# Editing a minibinder against hypoxanthine phosphoribosyltransferase

The target is a bacterial hypoxanthine phosphoribosyltransferase, an enzyme of purine salvage. The site combines a helix face with neighboring strands and loops.

Target sequence: MSSQPRLHPLFARQEIEAAVNRLAAEVRQDYHDKCPLLIGVLKGAFIFMSDLVRRLDFPLEVDFVRLSSYGRGRQSSGRIKLVGALTSEVKGRDVLVIEDIVDTGLTIAFLLDYLKKKKPNSLKLCTLTDKPSRRQVAVTIDYLGLTVPDKFVVGYGLDWDEKFRNLPEIYYLEGELGR

Starting binder, 68 residues: QSEFDEALAAVASAKNFNQYYFHIGRLQKLAQKNPELGEKYMEKAFERAAELRELVKASGEDPDSSSQ

The two are predicted to dock like this:
């Protein structure tokens, strides 16, 4: 069969823009007077984070974390490790985590538990996309942009093997895994 | 559930992506609280999004967006 996955359009640029505008309005309503610390999860959230914060016209601070799932290459190990450290103080801050996708919930559950131990004043989650069909652990998403089907999605920061992050729209891959 | 029906009605009446994504937030929050019922309602919401995408293809632009 094909040696490359096919890209099928899922969300157009205008759809992504509309979702980000709504998320920005919701975040502004809740945080405009709190000087929140927004923590983007690299690498996937970098485009979403940049578009979101430029719509937030109030005092805020930005930081990033990088997580990895490591183990034997062909299998998910289920282990998650903080690879990039925060430079910001979390204690007593109103913290909003910015993620590109929540699917199993394992990565974000680890990060939320890690941050909770640092005693923030509040801790909430904003994700651009959610794939609830793949959920393995319960996760509360406080600000949700786009619900995606049970498909592998790429673009707008989302990747397949570090590819497609730079696509301006979101696509799903088909045919590459099942023949 | 009457909350789900009301939320879906708002989404289904959307005439463009700005309205659609303005209204989808409530439905998404309800679906978090009741995932099994939420899945069925979100599928119906996806149908409206698909209809709006077809309208954009036919016109060459988002129905509510202005050209610049």
């Amino acid at each position: 069969m094909s040696s490359q996955p096919r890209l099928h359009p899922l969300f157009a640029r205008q759809e992504i823009e509309a979702a980000v505008n709504r998320l920005a309005a919701e975040v502004r309503q809740d945080y405009h007077d709190k000087c929140p610390l927004l923590i983007g999860v690299l690498k996937g959230a970098f485009i979403f984070m940049s578009d979101l914060v430029r719509r937030l016209d109030f005092p805020l601070e930005v930081d990033f974390v990088r997580l990895s799932s490591y183990g034997r290459g062909r299998q998910s190990s289920g282990r998650i490790k903080l690879v990039g450290a925060l430079t910001s103080e979390v204690k007593g801050r109103d913290v909003l985590v910015i993620e590109d996708i929540v699917d199993t919930g394992l990565t974000i559950a680890f990060l939320l538990d890690y941050l909770k131990k640092k005693k923030p004043n509040s801790l909430k989650l904003c994700t651009l996309t959610d794939k609830p069909s793949r959920r393995q652990v319960a996760v509360t998403i406080d600000y949700l942009g786009l619900t995606v089907p049970d498909k592998f999605v790429v673009g707008y920061g989302l990747d397949w093997d570090e590819k497609f992050r730079n696509l301006p729209e979101i696509y799903y891959l088909e045919g590459e895994l099942g023949r | 559930q009457s909350e789900f029906d009301e939320a879906l009605a708002a989404v289904a009446s959307a005439k463009n992506f700005n309205q659609y994504y303005f209204h989808i937030g409530r439905l998404q929050k309800l679906a978090q609280k009741n995932p099994e019922l939420g899945e069925k309602y979100m599928e119906k919401a996806f149908e409206r999004a698909a209809e709006l995408r077809e309208l954009v293809k036919a016109s060459g632009e988002d129905p509510d967006s202005s050209s610049q």

All structures and binding effects here are model predictions, and none is an experimental finding. Each round edits the parent sequence, the best binder so far, and is compared with it.

## Round 1

The edits are glutamine 28 to histidine and arginine 53 to asparagine. In the binder's second helix, Gln28 hydrogen-bonds to target Thr147 and the Leu144 backbone. In its third, Arg53 forms a salt bridge with target Glu15 and hydrogen-bonds to the Leu10 backbone.

With both in place, predicted binding falls sharply, and the parent stays. No reliable pose emerges. Asparagine lacks arginine's reach and charge, a plausible cause, though either edit could be responsible.

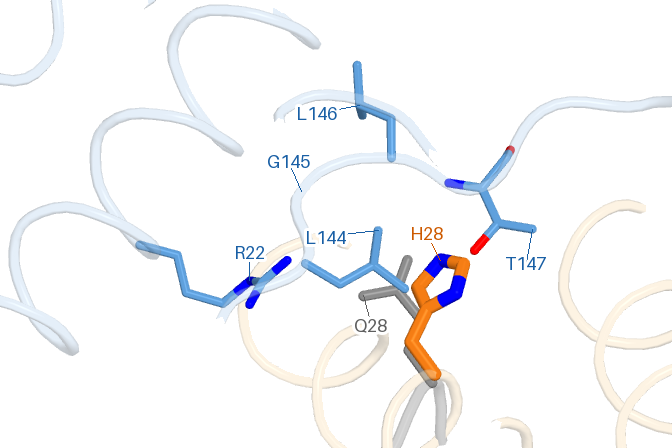
Glutamine 28 to histidine, overlaid on the parent's pose near target Leu144 and Thr147, with the old side chain gray, the new orange and the target blue. Here and below, any dashes link polar atoms that lie close in one sampled model; the text counts only contacts that most of the models share.

## Round 2

Arginine 53 to glutamine comes with aspartate 62 to asparagine. Arg53 pairs with target Glu15, while Asp62, in a loop, grazes target Gln14.

For this pair, the model expects much weaker binding, so it is dropped. The binder's placement is uncertain. Both neutral replacements for Arg53 have now fared badly, suggesting its salt bridge matters.

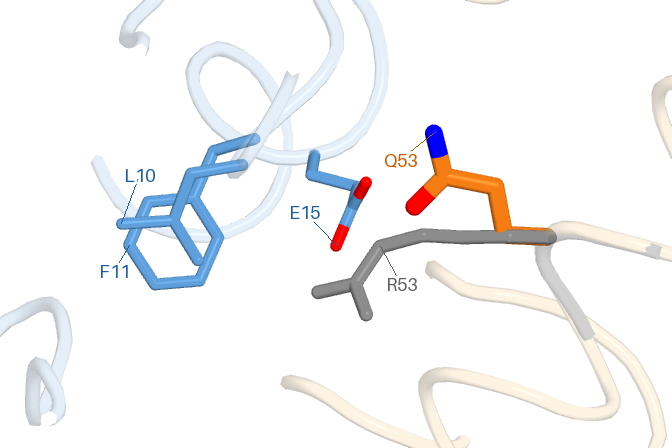
Arginine 53 to glutamine, overlaid on the parent's pose near target Leu10 and Glu15.

## Round 3

Next are phenylalanine 17 to leucine and aspartate 62 to tyrosine. Phe17, in the second helix, rests against target Glu15; Asp62 brushes target Gln14.

The pair appears highly detrimental to predicted binding and is discarded. The model cannot dock it convincingly. Leucine may cover Glu15's carbon chain less well than a flat ring, but Tyr62 could also contribute.

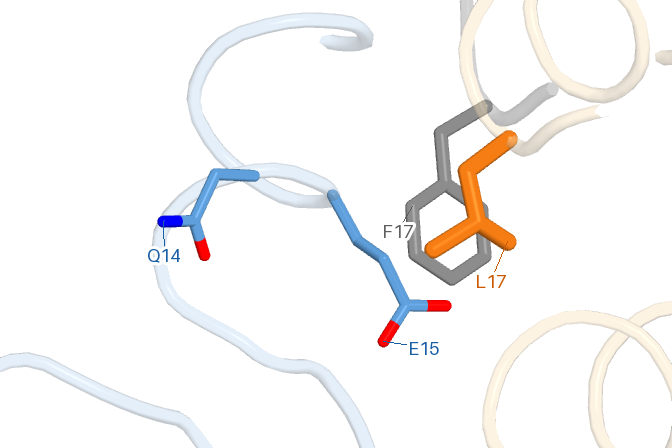
Phenylalanine 17 to leucine beside target Gln14 and Glu15.

## Round 4

This round pairs phenylalanine 17 to methionine with lysine 29 to glutamine. Phe17 lies on target Glu15, and Lys29, in the same helix, just reaches target Asp142.

The predicted change in binding is a decrease, and the parent stands. The pose is unresolved. Losing either the ring or a positive charge near Asp142 could explain it.

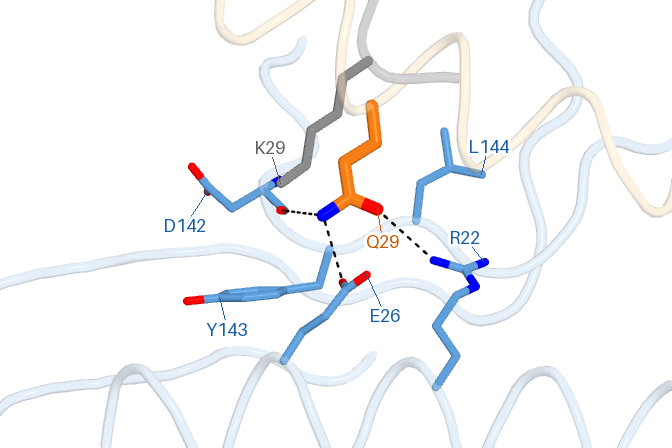
Lysine 29 to glutamine near target Glu26 and Asp142.

## Round 5

The edits are glycine 25 to alanine and phenylalanine 46 to histidine. Gly25, in the second helix, hardly meets target Arg22; Phe46, in the third, leans on target Thr147.

With these in place, predicted binding rises greatly, and the variant becomes the parent. Ala25 packs against Arg22, and His46 keeps the Thr147 contact. Binder Phe17 gains target Gln14, while binder Gln28 trades its Leu144 backbone hydrogen bond for one to Arg22. Alanine's methyl group may fill a gap and steady the helix, though its effect is not isolated.

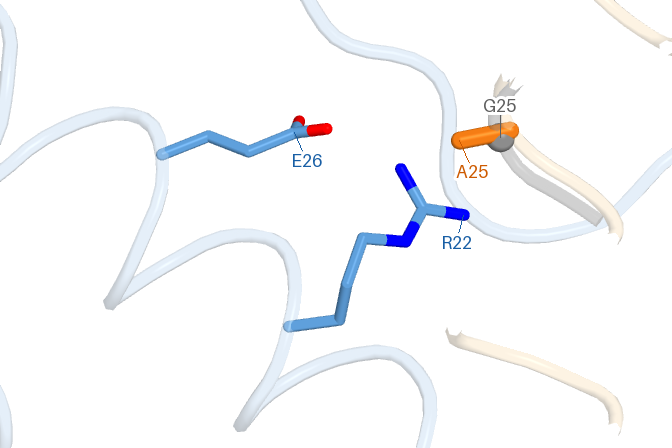
Glycine 25 to alanine beside target Arg22 and Glu26.

## Round 6

The second helix receives asparagine 18 to glutamine, glutamine 19 to glutamate and histidine 23 to arginine. Asn18 skims target Ala18; the others make no lasting contact.

For this trio, the model expects stronger binding, and it is carried forward. The new side chains are no more engaged than the old, but binder Phe22 gains packing against target Asn21 and Arg22, and binder Gln28 loses its Thr147 hydrogen bond. The benefit may be indirect, perhaps through a helix-stabilizing attraction between binder Glu19 and Arg23.

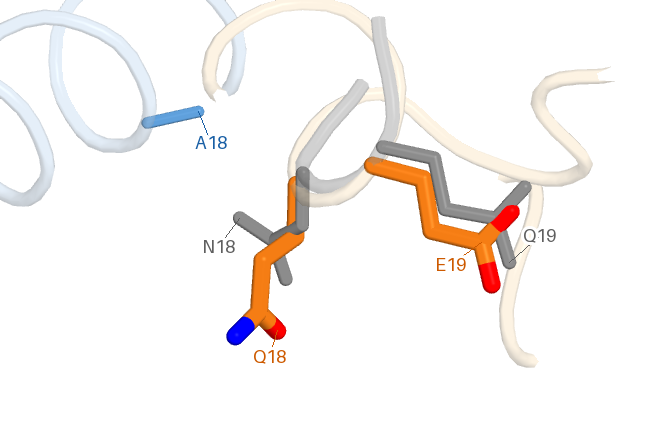
Asparagine 18 to glutamine and glutamine 19 to glutamate, shown with target Ala18.

## Round 7

Glutamine 28 to tryptophan joins glutamine 32 to tryptophan and methionine 42 to threonine. Gln28 hydrogen-bonds to target Arg22 and the Gly145 backbone, and Gln32, a turn along, to the Ile141 backbone. Met42, in the third helix, grazes target Thr147.

These edits appear strongly detrimental to predicted binding and are dropped. No dependable complex results. Bulky rings probably cannot reproduce the glutamines' hydrogen bonds.

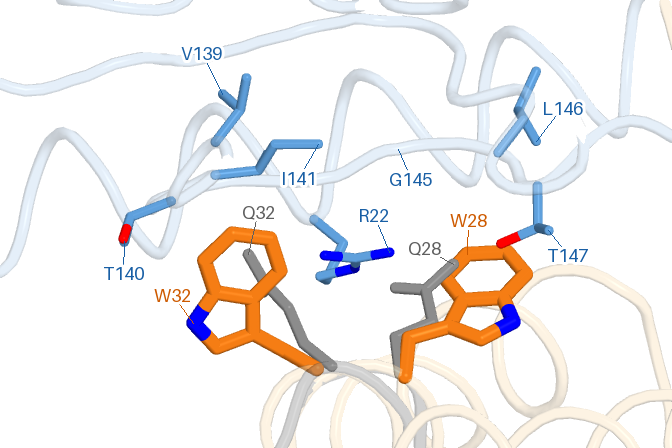
Glutamine 28 to tryptophan and glutamine 32 to tryptophan, overlaid on the parent's pose near target Arg22, Ile141 and Gly145.

## Round 8

Here the edits are tyrosine 21 to asparagine and phenylalanine 22 to isoleucine, both in the second helix. Tyr21 hydrogen-bonds to target Glu15 and packs against Glu15, Ala18, Ala19 and Leu146. Phe22 covers target Asn21, Arg22 and Ala25.

The computed change in binding is a large decrease, so the parent stays. Asn21 of the binder keeps target Ala18 and Ala19 and hydrogen-bonds to Arg22, but loses Glu15 and Leu146. Ile22 only brushes Arg22. Binder Gln28 switches from Arg22 back to Leu144 and Thr147 for hydrogen bonds. The smaller side chains likely leave too much surface uncovered.

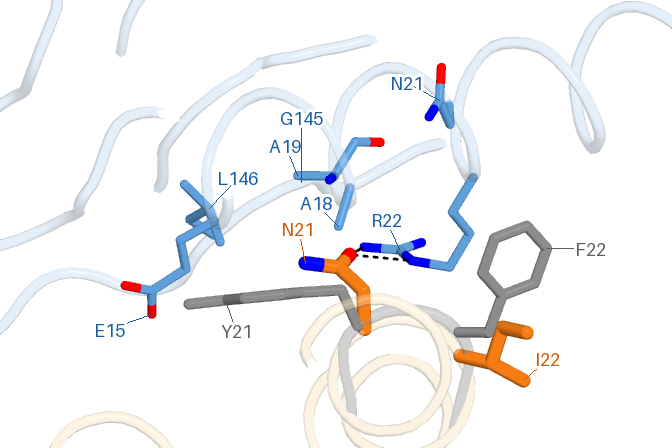
Tyrosine 21 to asparagine and phenylalanine 22 to isoleucine near target Glu15, Arg22 and Leu146.

## Round 9

Phenylalanine 22 to glutamate accompanies glutamine 32 to aspartate. Phe22 lies across target Arg22 and its neighbors; Gln32 holds target Ile141.

With both in place, predicted binding drops steeply, and neither is kept. The model finds no clear placement. Glutamate might pair with Arg22 but gives up the ring's packing, and aspartate may be too short for Ile141.

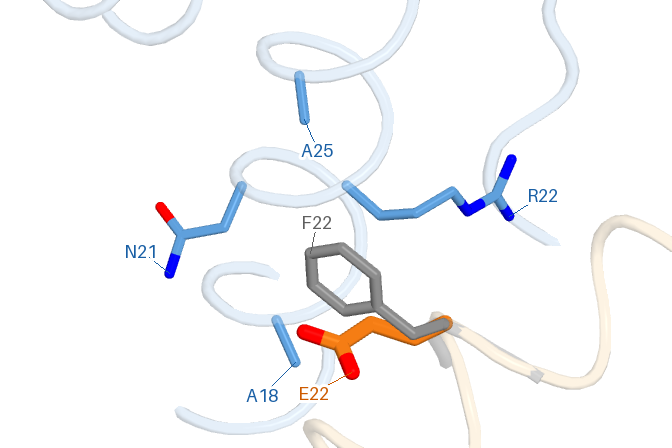
Phenylalanine 22 to glutamate, overlaid on the parent's pose near target Asn21, Arg22 and Ala25.

## Round 10

Tyrosine 21 to phenylalanine and phenylalanine 22 to tyrosine move a hydroxyl between neighbors. Tyr21 hydrogen-bonds to target Glu15, and Phe22 rests on target Arg22.

For this swap, the model expects far weaker binding, and the parent remains. The pose is uncertain. Both rings survive, so the lost hydrogen bond is a reasonable suspect, though the added hydroxyl may also interfere.

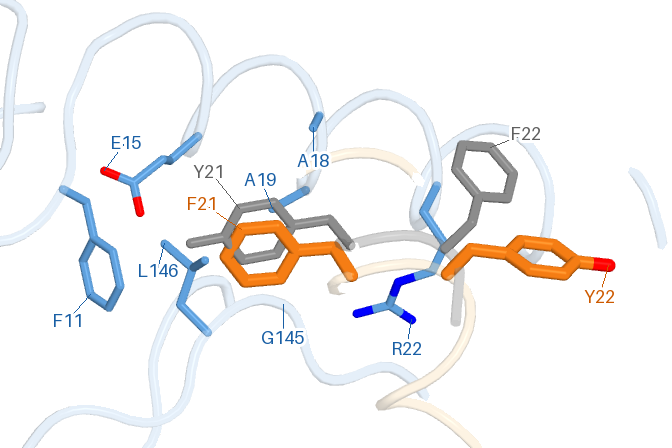
Tyrosine 21 to phenylalanine and phenylalanine 22 to tyrosine near target Glu15 and Arg22.

## Round 11

The edits are phenylalanine 17 to methionine, tyrosine 21 to phenylalanine and isoleucine 24 to valine. Phe17 and Tyr21 both contact target Glu15, while nearby Ile24 skims target Arg22.

The set appears very damaging to predicted binding and is discarded. It yields no trustworthy pose. Removing both a ring and a hydroxyl probably loosens the hold on Glu15.

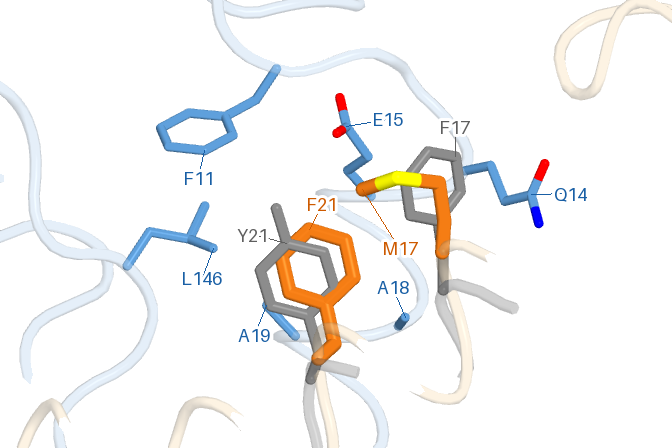
Tyrosine 21 to phenylalanine and phenylalanine 17 to methionine near target Gln14 and Glu15.

## Round 12

The third helix receives methionine 42 to phenylalanine, lysine 44 to glutamine and histidine 46 to phenylalanine. Met42 brushes target Thr147, His46 packs against it, and Lys44 has no regular partner.

Predicted binding shows essentially no change, so the parent is retained. Both new rings meet Thr147, and Gln44 stays unengaged. Binder Gln28 regains its Thr147 hydrogen bond, while binder Phe22 loses target Asn21. Extra aromatic bulk here seems tolerated but unrewarded.

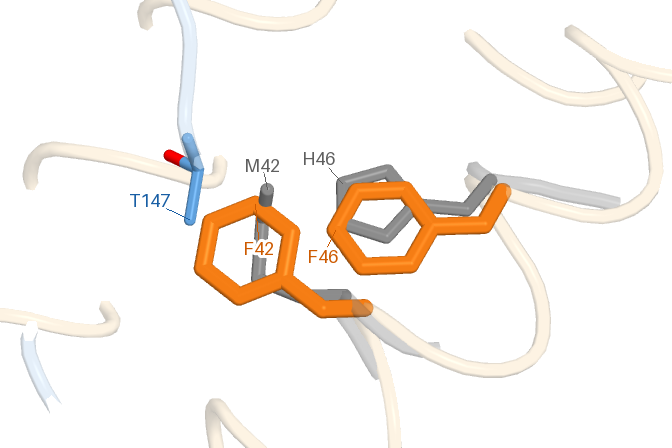
Histidine 46 to phenylalanine and methionine 42 to phenylalanine beside target Thr147.

## Round 13

Tyrosine 21 to lysine comes with alanine 25 to valine and glutamine 32 to asparagine. The old residues contact target Glu15, Arg22 and Ile141, respectively.

With these in place, predicted binding falls heavily, and the parent stays. No convincing pose forms. Lysine lacks the ring, valine may crowd Arg22, and asparagine shortens the reach to Ile141; any could contribute.

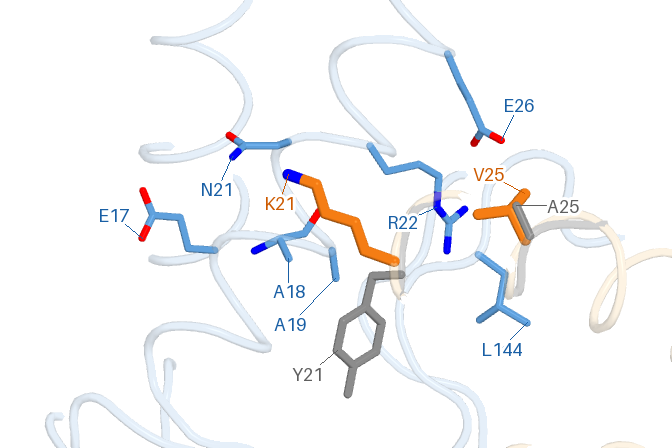
Tyrosine 21 to lysine and alanine 25 to valine, overlaid on the parent's pose near target Ala18, Ala19 and Arg22.

## Round 14

Next come alanine 25 to glycine and glutamine 32 to arginine. Ala25 sits against target Arg22, and Gln32 hydrogen-bonds to the target's Ile141 backbone.

For this pair, the model expects much weaker binding, and it is dropped. Docking is unreliable. Glycine removes the methyl contact, while arginine may fit poorly where a neutral amide sat.

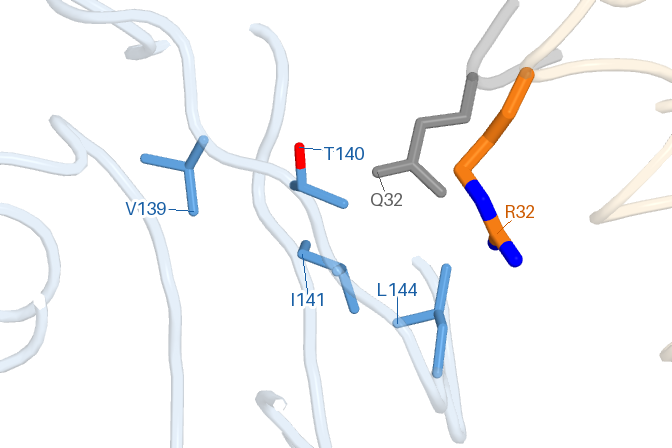
Glutamine 32 to arginine near target Thr140 and Ile141.

## Round 15

The edits are methionine 42 to glutamine and histidine 46 to aspartate. Met42 lightly touches target Thr147, and His46 rests on it.

The pair appears beneficial to predicted binding and becomes the parent. Gln42 now packs against Thr147, while Asp46 has no persistent target contact. Polar side chains may suit this edge, but the contacts alone do not explain the gain.

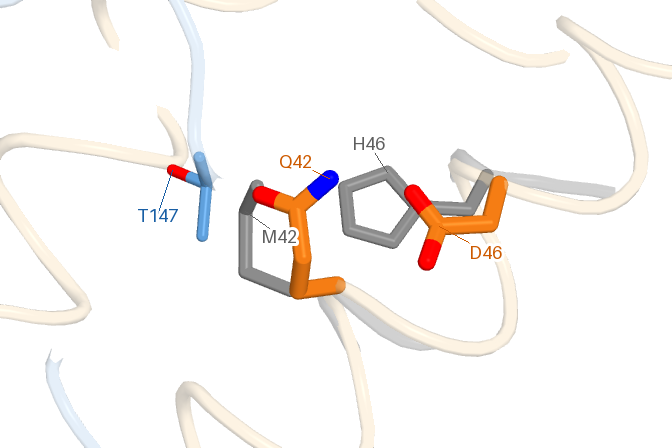
Methionine 42 to glutamine and histidine 46 to aspartate, shown with target Thr147.

## Round 16

Tyrosine 21 to aspartate is paired with glutamine 32 to arginine. Tyr21 spans target Glu15 and Leu146, and Gln32 holds target Ile141.

The predicted change in binding is a steep decrease, so the parent stands. The model settles on no firm pose. Aspartate loses the ring and may repel Glu15, although Arg32 also featured in round 14's decline.

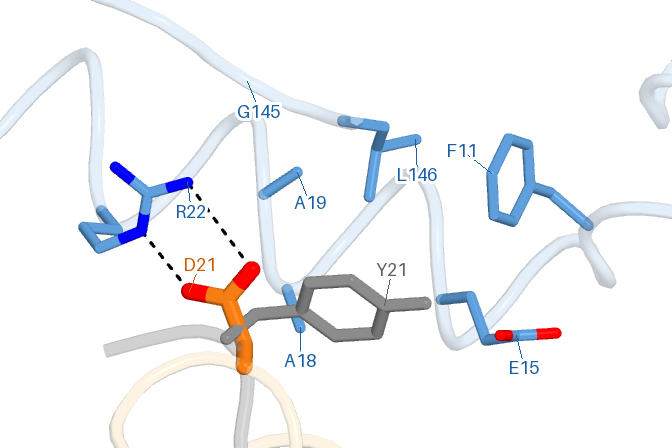
Tyrosine 21 to aspartate near target Glu15, Ala18 and Leu146.

## What the target wants

The best design comes from round 15 and carries Gln18, Glu19, Arg23, Ala25, Gln42 and Asp46. Its modelled interface is confident, and its predicted binding far exceeds the starting binder's.

Final sequence: QSEFDEALAAVASAKNFQEYYFRIARLQKLAQKNPELGEKYQEKADERAAELRELVKASGEDPDSSSQ

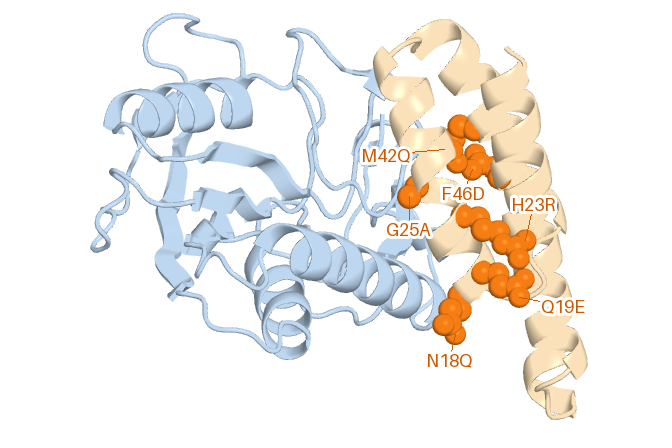
The final complex, with the target pale blue, the binder pale orange and side chains that differ from the start as orange spheres.

Because edits always came in groups, individual preferences are inferences. Around target Glu15, the predictions favor a binder with an aromatic Phe17, a long, positive Arg53, and Tyr21, which supplies both a hydroxyl and a ring that packs against target Ala18, Ala19 and Leu146. Against target Arg22, they favor the ring of Phe22 and a small Ala25.

Along the target's loop, they favor backbone hydrogen bonds: binder Gln28 to Gly145, Lys29 to Asp142 and Gln32 to Ile141. Binder positions 42 and 46, near target Thr147, are more permissive, with the polar Gln42 and Asp46 faring best.

The predictions argue against neutralizing binder Arg53, removing the rings at 17, 21 or 22, stripping Tyr21's hydroxyl, or replacing the glutamines at 28 and 32 with shorter, bulkier or charged side chains.